Scientist: The target is a SnoaL-like domain-containing protein from Lujinxingia: MSMSAKDFLRAYNDAFIEPDVDFLVSHTSEDIRWEMVGETVIEGRAAFQEALSQMEGSTTLEMNVDTLYVTDGRGTVSGTMRTLSALGEEYHFAFCDLYEFEGDSELRVTKLTAYVITLTET

The starting design is a 68-residue minibinder: SEKEREVEKVRKKFEEIEKKIEEKGKDPERFRKARDKALEFMKKGEPPSLMDIFYQANVVNVAEEILQ

Backbone model:
Amino acid sequence: MSMSAKDFLRAYNDAFIEPDVDFLVSHTSEDIRWEMVGETVIEGRAAFQEALSQMEGSTTLEMNVDTLYVTDGRGTVSGTMRTLSALGEEYHFAFCDLYEFEGDSELRVTKLTAYVITLTET
Amino acid sequence: SEKEREVEKVRKKFEEIEKKIEEKGKDPERFRKARDKALEFMKKGEPPSLMDIFYQANVVNVAEEILQ
Repeated sequence: MSMSAKDFLRAYNDAFIEPDVDFLVSHTSEDIRWEMVGETVIEGRAAFQEALSQMEGSTTLEMNVDTLYVTDGRGTVSGTMRTLSALGEEYHFAFCDLYEFEGDSELRVTKLTAYVITLTET
Repeated sequence: SEKEREVEKVRKKFEEIEKKIEEKGKDPERFRKARDKALEFMKKGEPPSLMDIFYQANVVNVAEEILQ
């Protein structure tokens, strides 16, 4: 089974919604670098999995993908999302995620650099 | 301030959870460590960020493990 790089990136981004931890971890390199710009850097597949497990208890209420581009092992996904926190508070974000991935028949993400900005409600 | 108001709202919700742990006779130490980390991170940021949501989820998950 061979997905296009665009289909892969869309599936990978969609996997954050549930989240589908098994899909995300199995399509991530051992040396994955996940940076949330201005906040933290998560390095390694084990730390990546732990961070995803910590998201349990929050809920993605809505995700809108505004842009999705892929070229030569790199990709960008941007849009907005609404979340319900584990404490029952609703938040609204804009995001721009920069991906690097490797492979040919089976792709794996090696770097995810996320720019996430909290949007205020009026 | 708006930041202080947001932190206080979260702190009060954590206090309610801590009370439940203590009422059940369970050890709140793991919960308190997670709570302190989440609150310290939140006090440094404005407005609340996606990482605040992750830290808050972790605190609730720890509480649920303790209570069940």

How does it sit on the target?

Colleague: Every structure and binding effect here is computed, not measured. The binder's first helix lies against target Leu87 and Glu89. A binder loop runs past target Tyr91, Thr118 and Glu39, and the third helix sets hydrophobic side chains against target Met36, Met55, Phe93 and Val116. This design is our first reference.

Scientist: Is p.Ala57Leu an upgrade over the reference for binding?

Colleague: No, it's predicted to be a large downgrade. Binder Ala57, in the third helix, only grazes target Gln54 and Ala86. The leucine candidate can't be placed reliably on the target, so its contacts offer no explanation.

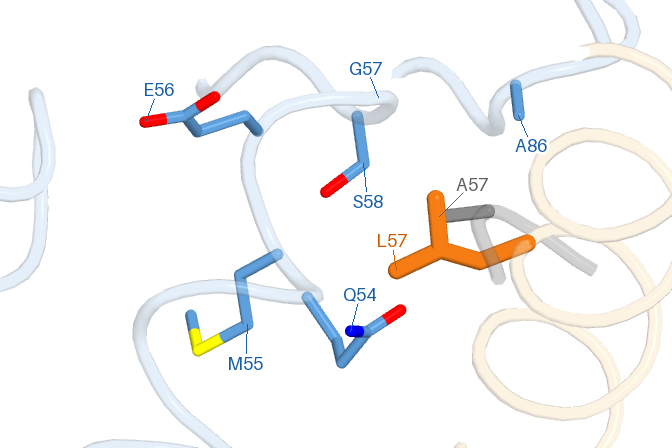
The p.Ala57Leu site, with the old side chain gray, the new one orange, and target residues including Gln54 and Ala86 blue. These views use one predicted model apiece and draw its polar contacts as dashes; some don't hold up in repeat predictions, and the text doesn't count them.

Scientist: Does p.Glu65Gln leave affinity intact?

Colleague: Yes, predicted affinity is intact. Neither side chain makes lasting contact with the target from this spot late in the third helix, which is probably why removing the charge matters little. The reference stays.

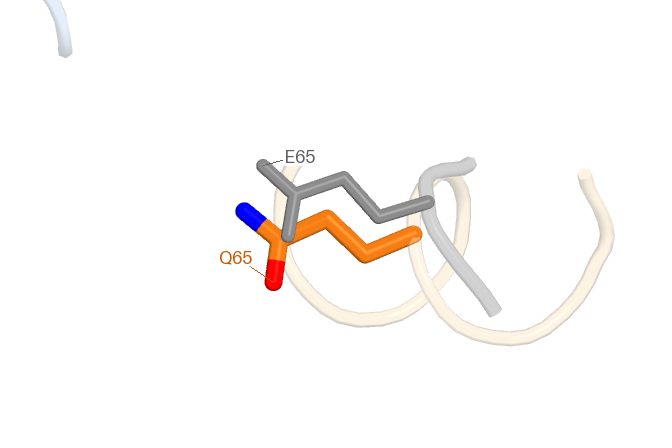
The p.Glu65Gln site, with no target residue near enough to draw.

Scientist: How would you classify the effect of p.Ile53Thr on binding?

Colleague: Essentially unchanged in the prediction. Ile53, in the binder's third helix, rests against target Ser85, Tyr91 and Phe93, while the smaller threonine keeps only Tyr91. Among other shifts, binder Gln56 gains a hydrogen bond to target Ser85, which may compensate. Isoleucine stays.

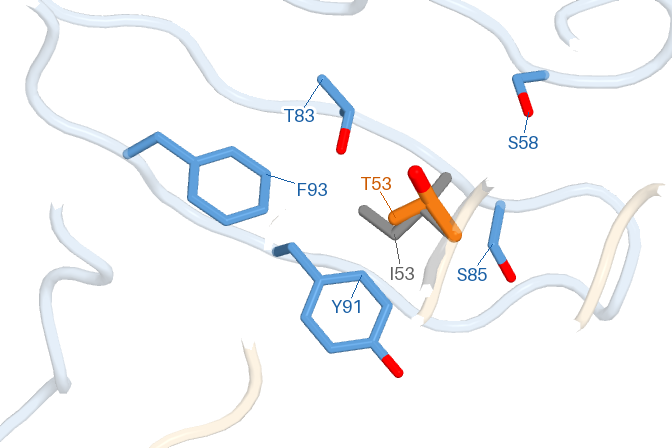
Close-up of p.Ile53Thr with target Ser85, Tyr91 and Phe93.

Scientist: What would you expect p.Glu6Leu to do to binding strength?

Colleague: Probably strengthen it greatly. Glu6, in the binder's first helix, hardly reaches target Tyr91, whereas leucine packs against that ring and target Glu89. Binder Asp52 also gains packing and a hydrogen bond with Tyr91. Replacing a negative charge near a target glutamate with a nonpolar surface plausibly lets this region fit more closely. This candidate becomes the reference.

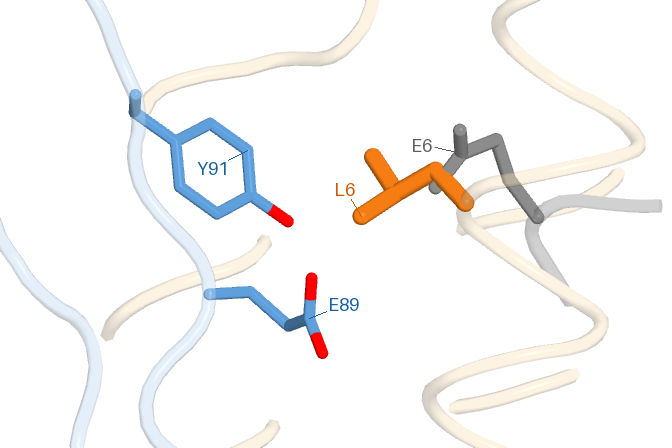
Close-up of p.Glu6Leu with target Glu89 and Tyr91.

Scientist: Does p.Pro48Val improve on that reference?

Colleague: No, it's a large predicted downgrade. In this binder loop, either residue touches target Tyr91 and Thr118 and makes a backbone hydrogen bond to Thr118, so the contacts don't explain the loss. Proline's ring restricts the backbone and may hold the loop in a useful shape. It stays.

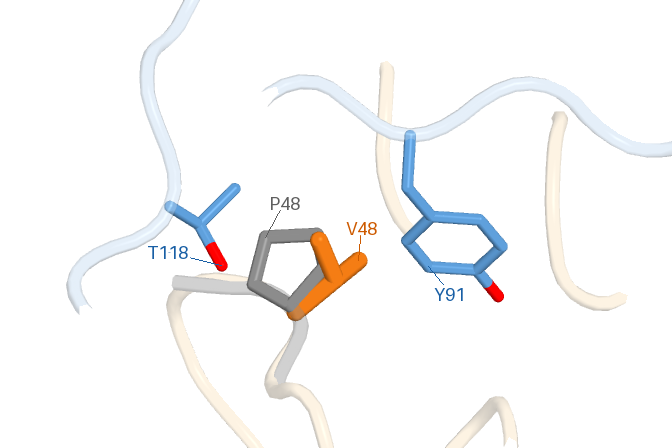
Close-up of p.Pro48Val with target Tyr91 and Thr118.

Scientist: Is affinity preserved with p.Asn61Lys?

Colleague: Yes, computed affinity is about the same. Binder Asn61, in the third helix, just brushes target Gln54, and lysine finds no consistent partner. There seems to be little to lose here, and the swap isn't carried forward.

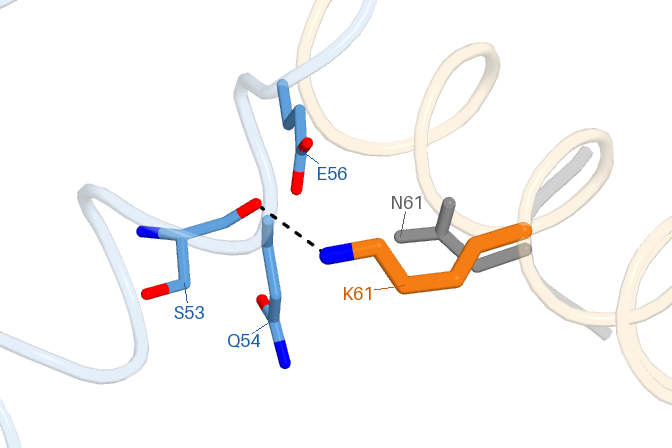
Close-up of p.Asn61Lys with target Ser53, Gln54 and Glu56.

Scientist: With p.Lys9Arg, is binding increased, decreased or unchanged?

Colleague: Increased, by prediction. Lys9, in the binder's first helix, forms a salt bridge with target Glu89 in the starting design but only rests against it in the current reference. Arginine restores the bridge, and binder Val10 also comes against Glu89. Arginine's longer reach and broad charged group may suit the carboxylate better. The swap joins Leu6 in the reference.

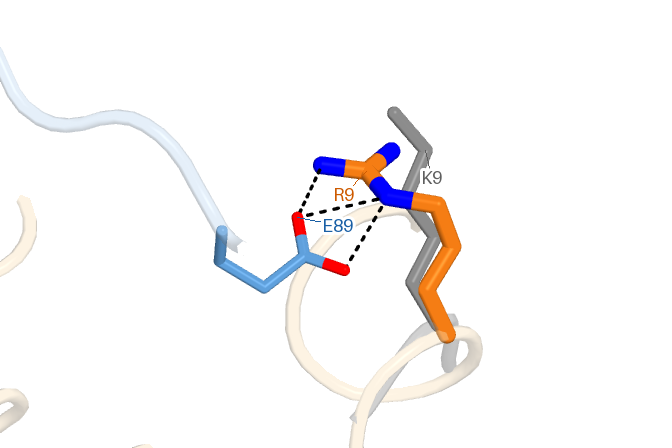
Close-up of p.Lys9Arg with target Glu89.

Scientist: What, if anything, should p.Gln56Asn do to binding?

Colleague: It's expected to weaken it sharply. From the third helix, binder Gln56 hydrogen-bonds to target Ser85 and Tyr91 and leans on Leu87. Asparagine keeps only the Leu87 contact, and the first helix loses some packing too. The same amide on a shorter side chain probably can't reach those hydroxyls. Glutamine stays.

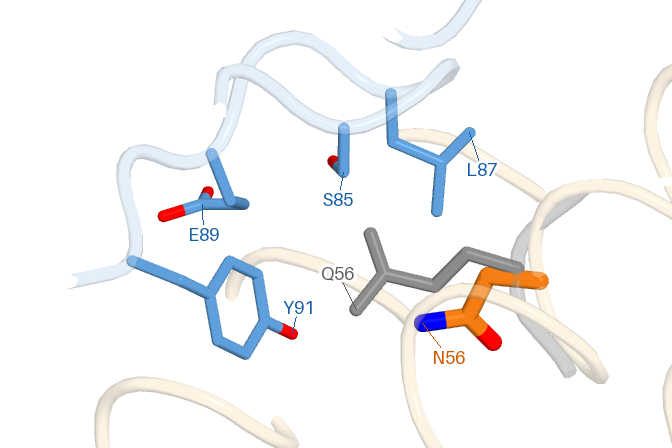
Close-up of p.Gln56Asn with target Ser85, Leu87 and Tyr91.

Scientist: Is p.Arg9Val a step up from the reference?

Colleague: No, it's a predicted step down. Valine still touches target Glu89 but can't form arginine's salt bridge, and binder Val10 loses its contact with that glutamate. This suggests that charge pairing adds something packing alone doesn't supply. Arg9 remains.

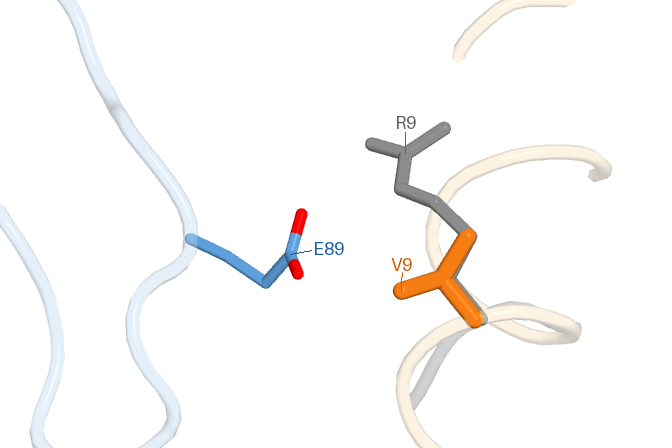
Close-up of p.Arg9Val with target Glu89.

Scientist: Does the binder keep its affinity with p.Lys13Phe?

Colleague: No, predicted affinity drops steeply. Lys13, in the binder's first helix, lies against target Leu87, hydrogen-bonds to its backbone and forms a salt bridge with Glu89. Phenylalanine offers only packing, against target Ala86 and Leu87, while binder Leu6 and Arg9 lose packing of their own. The lysine's polar contacts probably help position the whole helix, and it stays.

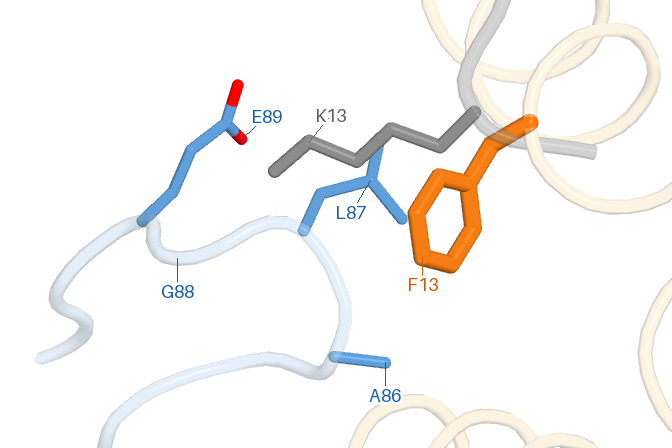
Close-up of p.Lys13Phe with target Ala86, Leu87 and Glu89.

Scientist: How do you classify the effect of p.Leu6Ile?

Colleague: Modelled binding is decreased. Binder Leu6 spans target Glu89 and Tyr91, but isoleucine reaches only Glu89. These side chains are the same size, with isoleucine branching closer to the backbone, so shape appears to matter as well as hydrophobicity. The reference keeps leucine.

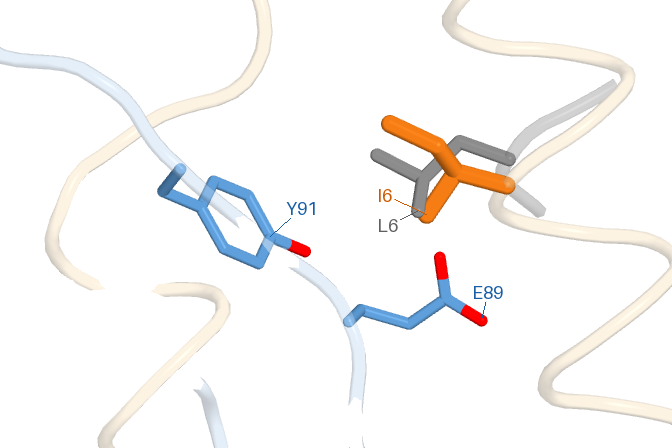
Close-up of p.Leu6Ile with target Glu89 and Tyr91.

Scientist: Would p.Leu50Phe be an upgrade?

Colleague: No, it's predicted to be a sideways move. Leu50, in the binder's third helix, sits against target Met36, Phe93 and Val116. Phenylalanine adds target Met81, but binder Pro48 loses its packing against target Tyr91 and Thr118. Gain and loss may cancel, and leucine stays.

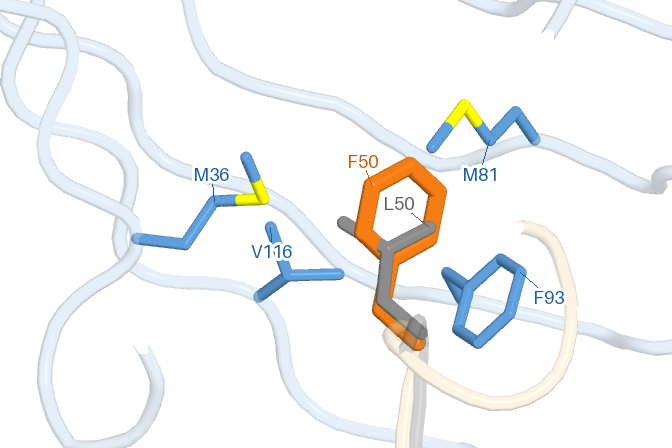
Close-up of p.Leu50Phe with target Met36, Met81, Phe93 and Val116.

Scientist: Does p.Ile53Leu leave affinity as it is?

Colleague: Yes, modelled affinity holds. Binder Ile53 touches target Thr83, Tyr91 and Phe93 in this comparison, and leucine keeps them while adding Ser85. Together with the threonine candidate, that suggests a fairly tolerant position. The reference doesn't change.

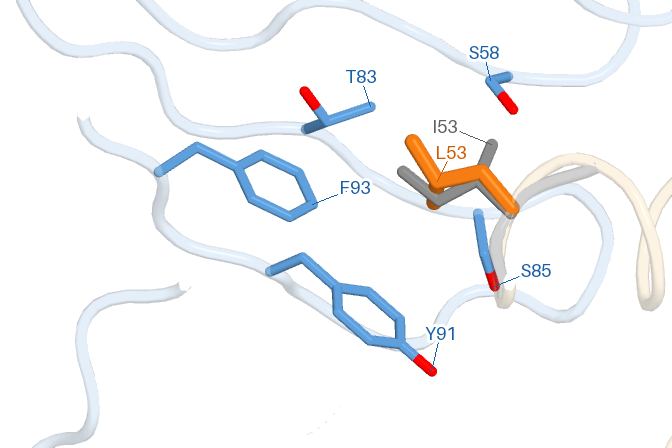
Close-up of p.Ile53Leu with target Thr83, Ser85, Tyr91 and Phe93.

Scientist: Does p.Gly45Arg leave binding increased, decreased or unchanged?

Colleague: Increased, according to the prediction. Gly45, in the binder's loop, has no lasting contact with the target, while arginine reaches out to form a salt bridge with target Glu39. That added charge pair is the likely reason. Arg45 joins Leu6 and Arg9 in the reference.

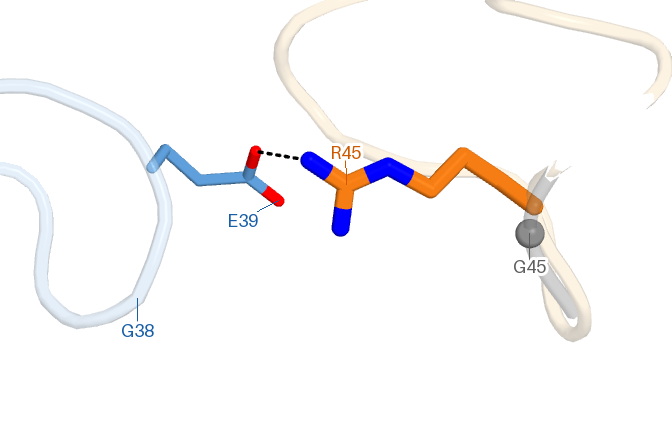
Close-up of p.Gly45Arg with target Gly38 and Glu39.

Scientist: What would you expect from p.Ala57Ile?

Colleague: Probably no real change in binding. Where binder Ala57 skims target Gln54 and Ala86, isoleucine packs against target Gln54 and Gly57. Possibly offsetting that, binder Glu2 comes near the like-charged target Glu121, and binder Val10 loses target Glu89. Bulk alone therefore can't explain the leucine result here; side-chain shape or the different reference may matter. Alanine stays.

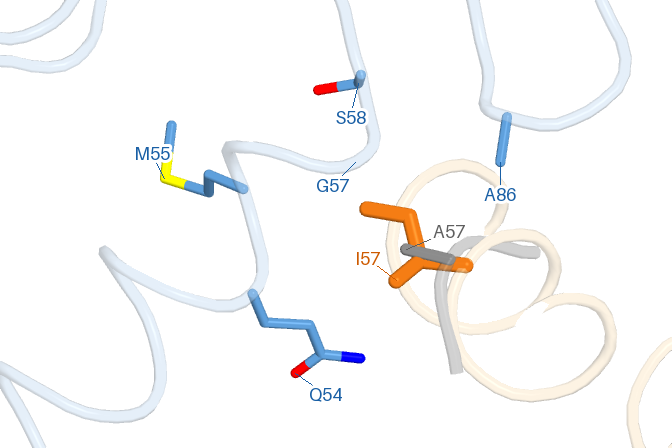
Close-up of p.Ala57Ile with target Gln54, Gly57 and Ala86.

Scientist: Is p.Arg45Tyr an improvement for binding?

Colleague: No, it's a predicted downgrade. Arginine's salt bridge with target Glu39 disappears, and the uncharged tyrosine finds no stable contact in its place. Binder Ile53 also slips off target Ser85. A large side chain apparently isn't enough in this loop position, so arginine remains.

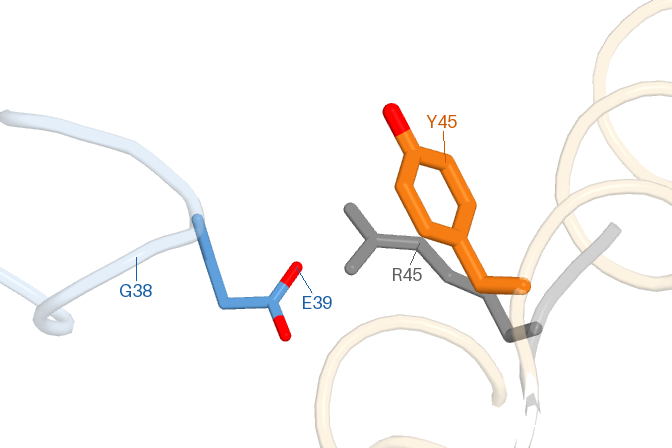
Close-up of p.Arg45Tyr with target Gly38 and Glu39.

Scientist: Does affinity stay intact with p.Arg45Lys?

Colleague: Yes, it's predicted to stay intact. Lysine preserves the salt bridge with target Glu39, although binder Pro48 loses its packing against target Thr118. Positive charge seems to be what counts here. The reference keeps arginine.

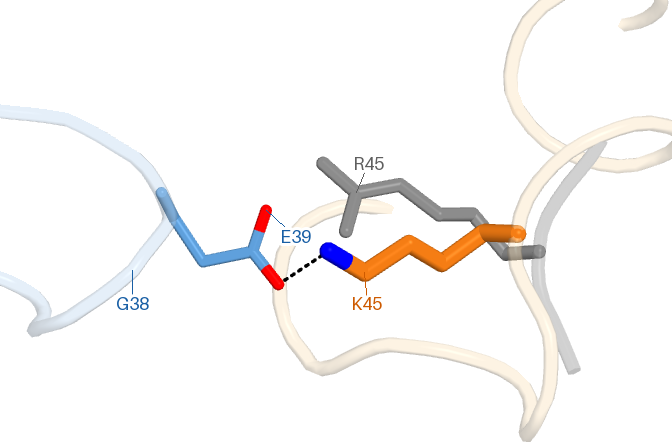
Close-up of p.Arg45Lys with target Gly38 and Glu39.

Scientist: Which design is best overall?

Colleague: The one carrying p.Glu6Leu + p.Lys9Arg + p.Gly45Arg. It's predicted to bind far better than the start, with a confidently modelled interface. Its sequence is: SEKERLVERVRKKFEEIEKKIEEKGKDPERFRKARDKALEFMKKREPPSLMDIFYQANVVNVAEEILQ

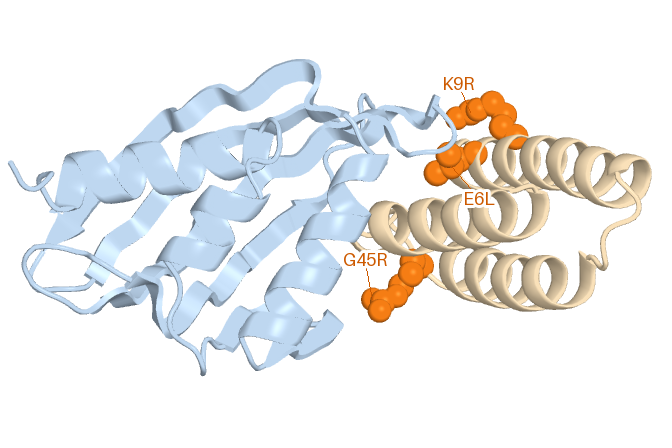
The final complex, with the target pale blue, the binder pale orange, and the side chains changed by p.Glu6Leu + p.Lys9Arg + p.Gly45Arg as orange spheres.

Scientist: So what does this target want from a binder?

Colleague: The predictions favor positive side chains facing its glutamates: binder Arg9 and Lys13 at target Glu89, and arginine or lysine at binder position 45 for target Glu39. Around target Tyr91, they favor leucine at binder position 6, proline at 48, and glutamine at 56, long enough to hydrogen-bond to target Ser85 as well.

Binder Leu50, Ile53 and Phe54 cover the hydrophobic patch around target Met36, Met55 and Phe93, though Phe54 itself is never varied. Extra packing at binder positions 50 and 53 brings no predicted gain, nor do the swaps at outlying 61 and 65.

On the binder, the predictions argue against trading salt bridges for uncharged side chains, shortening Gln56, putting valine at 48 or leucine at 57, and using glutamate or isoleucine at 6.